Mutating a nanobody against an Acidobacteriota esterase

The target is an esterase from Acidobacteriota, or possibly one domain of it: MITRVLYLHGFASSPQSGKGQFFTERFAEVGIPVVTPDLNAPDFGTLTVTRMLDEVGSVIAQGPPGPVVLMGSSMGGFVAWNAAARLAPVLPHHPIAKLVLLAPAVLFGHDRRDDFGPGVVDEWERAGTREFFHYGENRPRHLHFEFYRDAMTYHADQAVVHQPTLIFQGMQDEVVKPQGVIEFCQGRPNVSLRLLQDGHQLLGHLDQMWHETRTFLGC

The starting binder is a nanobody, numbered sequentially along its chain: QVQLVESGGGMVQPGGSLRLSCAASGFTFSNYIMSWVRRAPGKGPEWVSTISSVGGRTSYADSVKGRFTISRDNAKNTLYLQMNSLKPEDTALYYCTALRGPDGGIFVPQEVYWGQGTQVTVSS

Computed backbone of the complex, before any changes:
């Protein structure tokens, strides 16, 4: 019996994301509370994946005992996956029962120099910070280079995750390439993949994703 | 070819008003988050205001909040900045910028298009 869903938002987003609000509303209709940690806290400028994982663990441990579900979008999907691998052994009263991932950034921790183009990562390292638009705050913010360095210590494809996992992936996703997610899912009997005719935000399929999520979770 | 063309700048006295426009072409305007950025003489760029792709969210730098209003008309592919109660400190070259949105969760290079700017001069 699931006690809570944790919804983990994406990079430079916030707990008030449209997808997070949609699922919060739907889960409330079936009596399941959703917790939406602010993964930017305390400050986006000093964010690390390690800090996000620590926050997820803290939020789980501070809530009522019993099984939890991790749900995550993009970077939040990457965090959910790594949390399942790393936190389950240290949360004996709060088992992580299942994962539901939306366009998960499964290669987030790999070296992304080619994605940024020539010299961009090196300049970020030299300057110490780089400007990113923060969608949750609707304004630009600076982010320290340690975020990039810390993220590279987490490799989702090498993490051992046994939990049943449902993944939704858009075939027109230009941010998280669908082929990378398809390859990530190969050889994983615990993972069910749903390919949708949609982009990275998956906004054209919210009702379908909710229906399939309900079936997957048994609620 | 992406183009952002600003207009509406000029010289005004303190307390005056101006309305800036930015005409956009070469991309699907309604898919882009639009911003105003200004550069005062001898300074680096300073973010002024941002409006979401469909216009539902606006944000402002503290220095202009309450005096400036950003708006957009997606049917005309045009971004606006209404500037009231202008101060000498608002003197700058004002640029229109476009960023493909909304896409939270993106950790990839964020390509920002820039116009050439329109000069605003506030002098007593």
């Amino acid at each position: 019996m699931i006690t809570r869903v944790l919804y983990l938002h994406g990079f430079a987003s916030s707990p008030q994301s449209g997808k997070g609000q949609f699922f919060t509303e739907r889960f409330a209709e079936v009596g399941i509370p959703v917790v939406t940690p602010d993964l930017n806290a305390p400050d986006f400028g000093t964010l690390t994946v390690t800090r996000m994982l620590d926050e997820v663990g803290s939020v789980i441990a501070q809530g009522p005992p019993g099984p939890v579900v991790l749900m995550g979008s993009s970077m939040g999907g990457f965090v959910a996956w790594n949390a399942a691998a790393r936190l389950a052994p240290v949360l004996p009263h709060h088992p992580i029962a299942k994962l539901v991932l939306l366009a998960p950034a499964v290669l987030f921790g790999h070296d992304r120099r080619d994605d940024f183009g020539p010299g961009v990562v090196d300049e970020w390292e030299r300057a110490g910070t780089r400007e990113f638009f923060h969608y949750g705050e609707n304004r630009p913010r600076h982010l320290h280079f340690e975020f990039y360095r810390d993220a590279m210590t987490y490799h989702a494809d090498q993490a051992v995750v046994h939990q049943p996992t449902l993944i939704f992936q858009g075939m027109q996703d230009e941010v998280v390439k669908p082929q990378g997610v398809i390859e990530f899912c190969q050889g994983r009997p615990n993972v069910s993949l749903r390919l949708l005719q949609d982009g990275h935000q998956l906004l054209g399929h919210l009702d379908q994703m909710w229906h399939e999520t309900r079936t997957f979770l048994g609620c | 070819q992406v183009q952002l063309v600003e207009s509406g700048g000029g010289m005004v006295q303190p307390g005056g008003s101006l309305r800036l426009s930015c005409a956009a072409s070469g991309f699907t305007f309604s898919n882009y988050i639009m911003s105003w950025v200004r550069r005062a003489p001898g300074k680096g760029p300073e973010w002024v205001s941002t409006i979401s792709s469909v216009g539902g969210r606006t944000s402002y730098a503290d220095s202009v909040k309450g005096r400036f209003t950003i708006s957009r008309d997606n049917a005309k592919n045009t971004l606006y900045l209404q500037m009231n109660s202008l101060k000498p400190e608002d003197t700058a070259l004002y640029y229109c910028t476009a960023l493909r949105g909304p896409d939270g969760g993106i950790f990839v290079p964020q390509e920002v298009y820039w116009g050439q700017g329109t000069q605003v001069t506030v002098s007593s």

All structures and binding effects here are computed rather than measured, and may be mistaken.

Problem: Explain briefly how mutating binder Thr58 to Ser, in CDR2, changes binding.

Solution: It leaves predicted binding about as it is. Either residue only grazes target Asn138, so the threonine methyl seems to matter little. The template, meaning the best design so far and the basis of each step, stays the same.

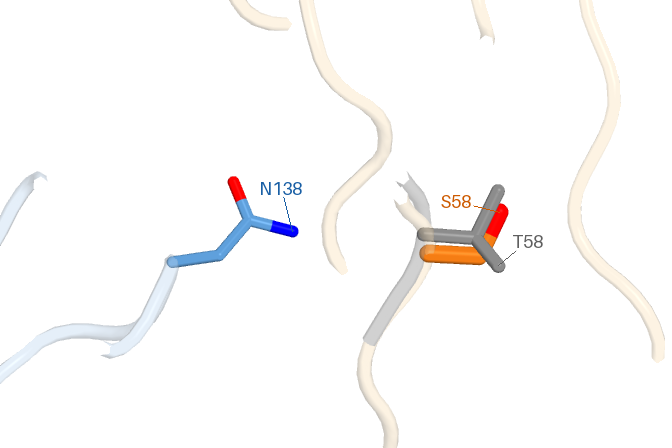
Thr58 to Ser beside target Asn138, with the old side chain gray, the new one orange and the target's residues blue. Dashes in these pictures mark polar contacts in a single prediction; the text counts only contacts that most of the models share.

Problem: True or false: with Ile106 to Thr in CDR3, the binder no longer binds as well as the template.

Solution: False; it is predicted to bind better. Isoleucine rests against target Val175. Threonine keeps that contact, adds target Val176 and hydrogen bonds through its backbone to target Ser74. The smaller side chain may let the loop settle closer. Thr106 joins the template.

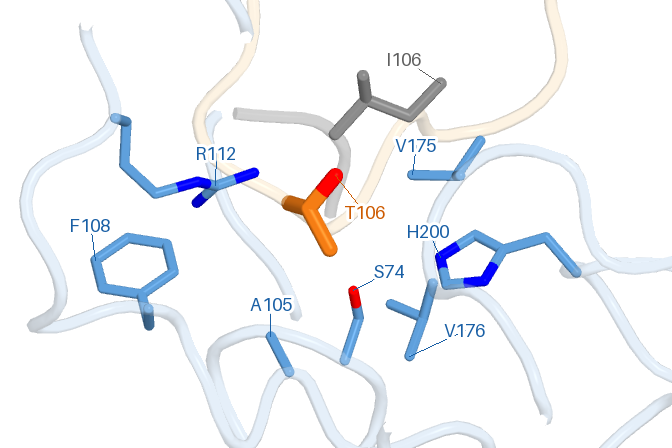
Ile106 to Thr among target Ser74, Val175 and Val176.

Problem: Before Leu99 to Tyr in CDR3 goes on the order sheet, does it hurt binding?

Solution: Yes, predicted binding suffers badly. Leucine lies against target Phe133 and Tyr135, whereas tyrosine keeps only Phe133. Binder Gln110 gains a hydrogen bond to target Tyr135, but binder Thr106 loses its bond to target Ser74. The ring is probably too bulky here, and Leu99 stays.

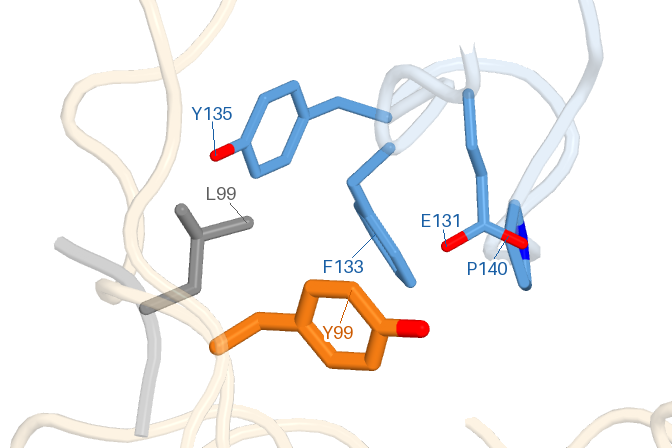
Leu99 to Tyr near target Phe133 and Tyr135.

Problem: Rate Gly105 to Trp together with Val108 to Met, both in CDR3.

Solution: Harmful, the prediction says. Glycine sits lightly against target Phe11, Ser74, Met75 and His200, while tryptophan instead meets target Ser13, Tyr135 and Gln201. Methionine reaches target Asp115, and binder Thr106 loses its bond to target Ser74. Added bulk may displace the loop, though neither mutation can be blamed alone. Neither is kept.

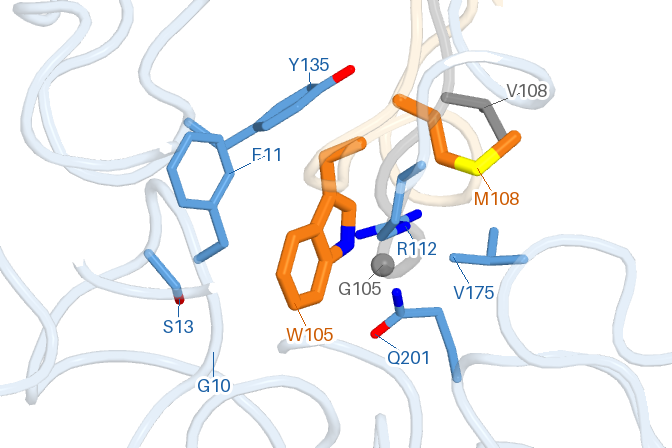
Gly105 to Trp and Val108 to Met near target Phe11, Ser13, Tyr135 and Gln201, with the old binder laid onto the new pose.

Problem: In the computational model, do Ser59 to Gly in CDR2 and Phe107 to Asn in CDR3 together tighten or loosen the complex?

Solution: They loosen the modelled complex greatly. In the template, serine hydrogen bonds to target Asn138, and phenylalanine fills an aromatic pocket of target Phe11, Phe108, Phe116, Trp124, Phe132, Phe147 and Tyr148. The variant cannot be placed reliably, so its contacts are unknown. Removing the hydroxyl and offering an oily pocket a polar amide could both be costly. The template stands.

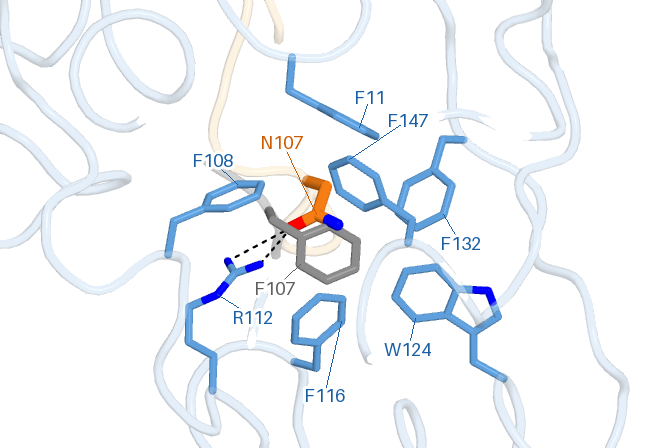
Phe107 to Asn with target Phe11, Phe108, Phe116 and Trp124.

Problem: Explain how Asp103 to Met, in CDR3, changes binding.

Solution: Computed binding is essentially unchanged. Aspartate's backbone hydrogen bonds to target Gln201. Methionine leans on target Val175 instead, while binder Gly104 takes over the bond to Gln201, apparently an even trade. Asp103 remains.

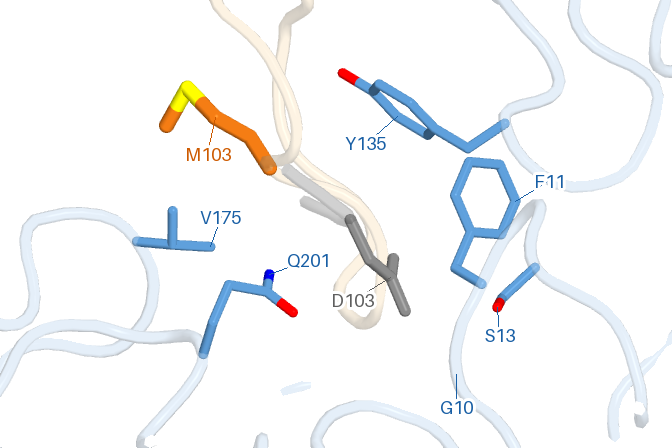
Asp103 to Met near target Val175 and Gln201.

Problem: True or false: with Gln110 to Asp in CDR3, binding falls short of the template's.

Solution: True, it is expected to bind less well. Glutamine lies along target Phe132 and Phe133 and hydrogen bonds to the Phe133 backbone. Aspartate, shorter and charged, finds no lasting contact, and probably suits this aromatic surface poorly. Binder Phe107 also loses its backbone bond to target Arg112, and binder Pro109 leaves target Asp115. Gln110 stays.

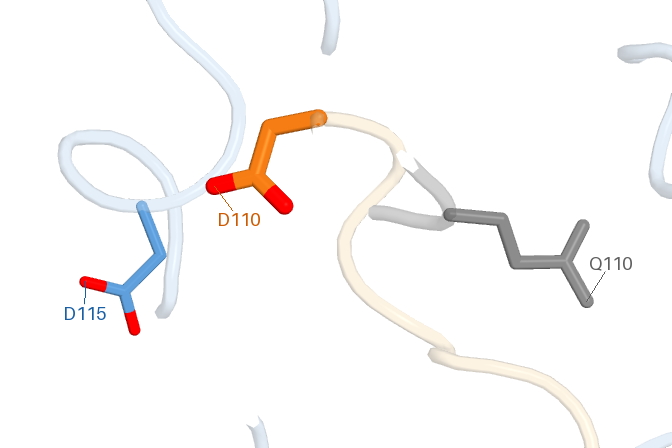
Gln110 to Asp with target Asp115, the old binder overlaid on the new pose.

Problem: Before ordering Pro102 to Ala in CDR3, should we expect it to hurt binding?

Solution: No, it is predicted to help. Alanine keeps proline's contact with target Gln201 and adds target Tyr135. Next door, binder Asp103 now meets target Ser17 and Gly18, hydrogen bonding to the latter's backbone. Removing the rigid ring may let the loop adjust, outweighing the contacts binder Thr106 and Pro109 lose with target Ser74 and Asp115. Ala102 enters the template.

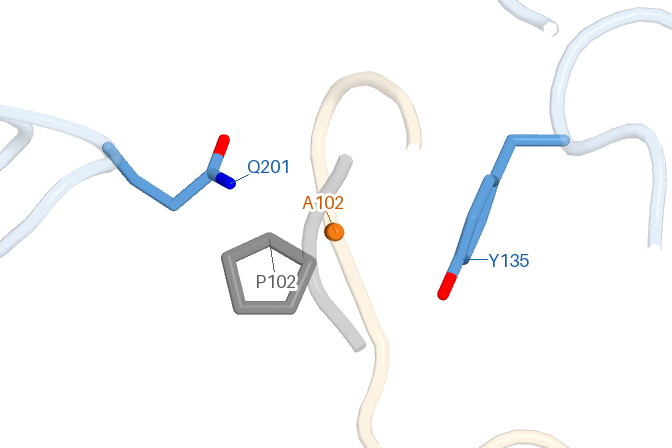
Pro102 to Ala beside target Tyr135 and Gln201.

Problem: Rate the CDR3 pair Asp103 to Asn and Gly105 to Ile for its effect on binding.

Solution: Very harmful, as modelled. In this template, aspartate forms a salt bridge with target Lys19 and hydrogen bonds to the backbone of target Gly18 and Lys19. Neutral asparagine merely brushes target Gln201. Isoleucine exchanges glycine's backbone bond to target Phe11 for contact with target Tyr135. Lost charge and added bulk may both contribute, and the pair is dropped.

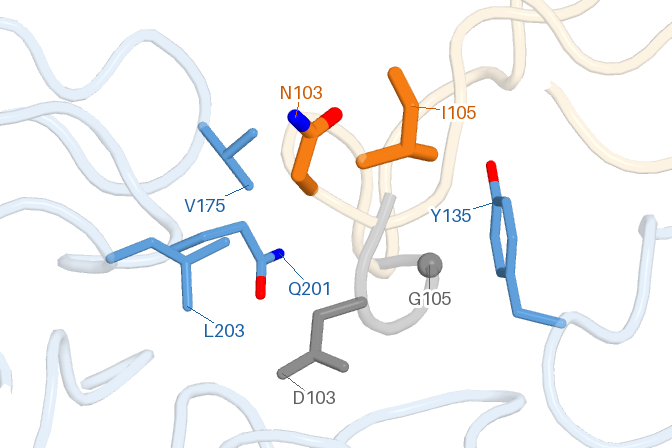
Asp103 to Asn and Gly105 to Ile near target Tyr135 and Gln201, with the old binder laid onto the new pose.

Problem: In the model, do Phe107 to Leu and Val108 to Ala, both in CDR3, tighten or loosen the complex?

Solution: They tighten the predicted complex. Leucine touches the same aromatic pocket residues as phenylalanine and keeps the backbone bond to target Arg112, while alanine gives up valine's contact with target Asp115. Binder Gly104 gains a backbone bond to target Gln201, as does binder Gly105 to target Ser74 and Met75. Against that, binder Arg100 loses a bond to target Tyr135, and binder Asp103 packs less closely. The smaller pair may seat the loop better, though their effects cannot be separated. Both join the template.

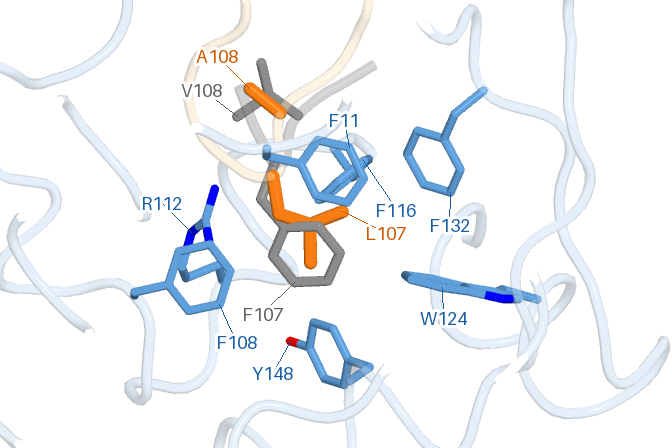
Phe107 to Leu and Val108 to Ala among target Phe11, Arg112, Phe116 and Phe132.

Problem: Explain briefly what Asp103 to Ser, in CDR3, does to binding.

Solution: It erodes predicted binding. Serine only skims target Tyr135 and Gln201, giving up the salt bridge to target Lys19 and the bonds to the nearby backbone. A short, neutral hydroxyl seems unable to replace the carboxylate. Asp103 is retained.

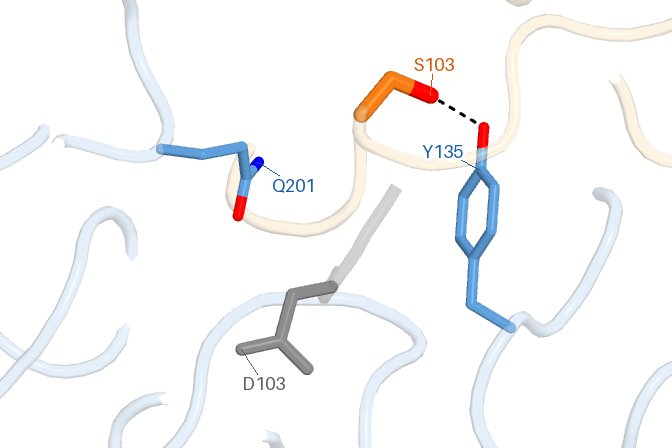
Asp103 to Ser near target Tyr135 and Gln201, the old binder overlaid on the new pose.

Problem: True or false: with Leu107 to Glu in CDR3, the binder holds the target less well than the template does.

Solution: True, and by a wide predicted margin. Glutamate gains a salt bridge with target Arg112 but loses leucine's contacts with target Trp124 and Tyr148. The loop's backbone bonds to target Ser13, Ser74 and Met75 also suffer. Burying a charge among aromatic rings probably costs more than the bridge repays. Leu107 stays.

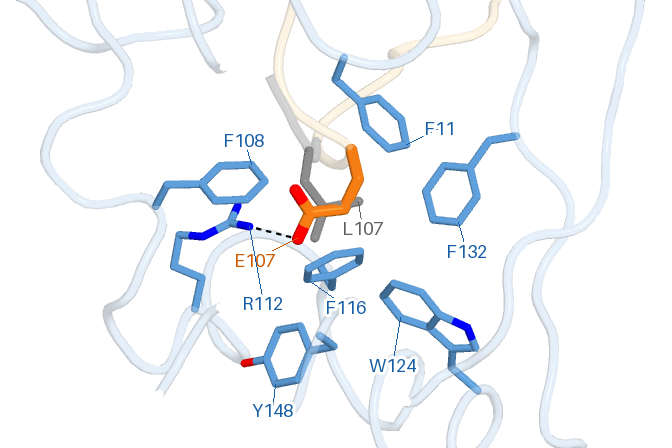
Leu107 to Glu among target Arg112, Trp124 and Tyr148.

Problem: Before Leu99 to Phe in CDR3 is ordered, does it hurt binding?

Solution: Yes, computed binding drops sharply. Like tyrosine, phenylalanine keeps target Phe133 and loses target Tyr135. Binder Ala102 also leaves Tyr135, and binder Asp103 parts from target Ser13 and Ser17. Both rings fare poorly, which points to size or shape rather than tyrosine's hydroxyl. The template keeps Leu99.

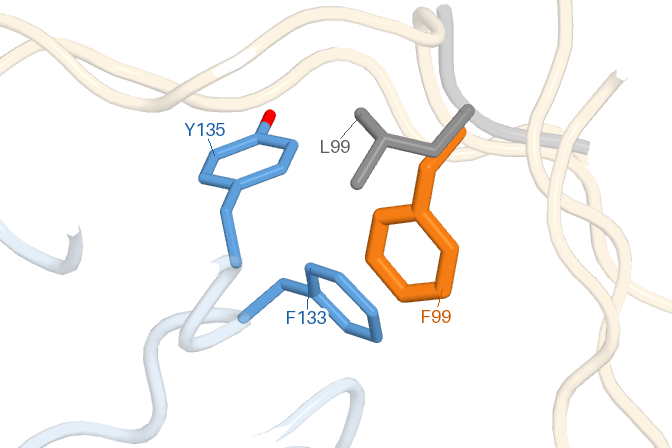
Leu99 to Phe beside target Phe133 and Tyr135.

Problem: Rate Thr50 to His, in CDR2, as a change to binding.

Solution: Strongly harmful, by prediction. Threonine touches target Phe133 and Asn138. Histidine hydrogen bonds to Asn138 but loses Phe133, while binder Ala102 and Asp103 lose contacts with target Tyr135, Ser13 and Ser17. The larger ring may shift the binder enough to disturb CDR3. Thr50 remains.

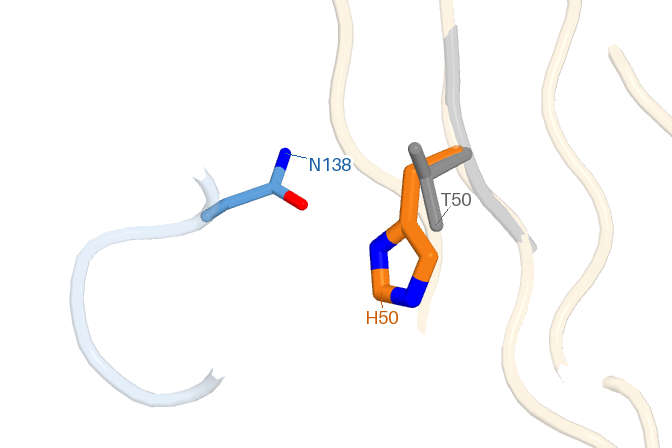
Thr50 to His beside target Asn138, with the old binder laid onto the new pose.

Problem: Does Gln110 to Met, in CDR3, tighten or loosen the modelled complex?

Solution: It loosens the modelled complex a great deal. Methionine leaves target Phe132 and Phe133 and only grazes target Tyr135 and Val175. Binder Thr106 gains contacts with target Arg112 and Val175, but binder Gly104 and Gly105 lose bonds to target Gln201 and Met75. Like aspartate, methionine has no amide to bond with the Phe133 backbone, which may explain both results. Gln110 is kept.

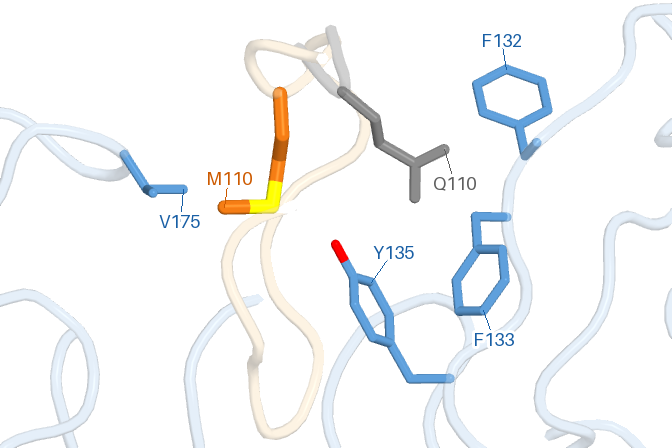
Gln110 to Met with target Phe132, Phe133, Tyr135 and Val175.

Problem: Explain how Asp103 to Gln, in CDR3, affects binding.

Solution: It weakens predicted binding. Glutamine rests on target Val175, giving up aspartate's network around target Gly18 and Lys19. A new salt bridge from binder Arg100 to target Glu174 apparently does not compensate. Methionine was probably tolerated at an earlier step because that network had not yet formed. The template is unchanged.

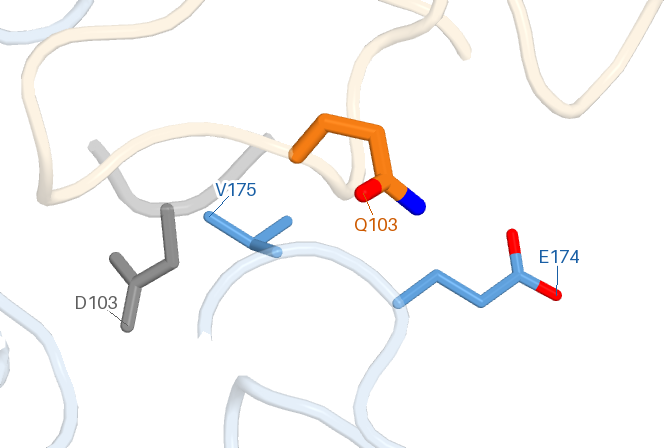
Asp103 to Gln near target Glu174 and Val175, the old binder overlaid on the new pose.

The best design in the series carries Pro102 to Ala, Ile106 to Thr, Phe107 to Leu and Val108 to Ala. It is predicted to bind far better than the start, with a confidently modelled interface.

Its sequence is: QVQLVESGGGMVQPGGSLRLSCAASGFTFSNYIMSWVRRAPGKGPEWVSTISSVGGRTSYADSVKGRFTISRDNAKNTLYLQMNSLKPEDTALYYCTALRGADGGTLAPQEVYWGQGTQVTVSS

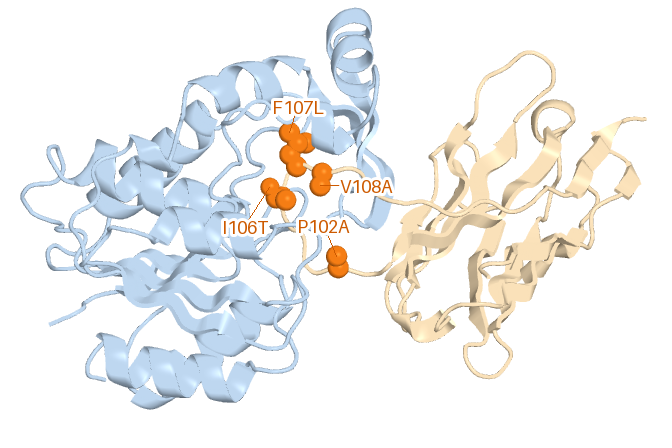
The whole final complex, with the target pale blue, the binder pale orange and the side chains that differ from the start as orange spheres.

Against this target, the predictions favor a CDR3 that places a hydrophobic side chain, such as Leu107, in the aromatic pocket and brings its backbone close to target Phe11, Ser74, Met75 and Gln201. Compact binder residues appear to suit that fit: Ala102 and Thr106 each help alone, while Gly105 and Ala108 are supported only by paired mutations. Once binder position 103 can reach target Gly18 and Lys19, aspartate is preferred over the neutral residues tried.

Around target Phe132, Phe133, Tyr135 and Asn138, the predictions favor leucine at binder position 99, a small threonine at 50 and the glutamine amide at 110, with binder Ile33, Trp47, Arg57 and Ser59 supplying further contacts. They advise against rings at 50 or 99, a negative charge at 107, and losing the amide at 110. A new hydrogen bond or salt bridge is no sure gain in these models when the rest of the loop loses its contacts.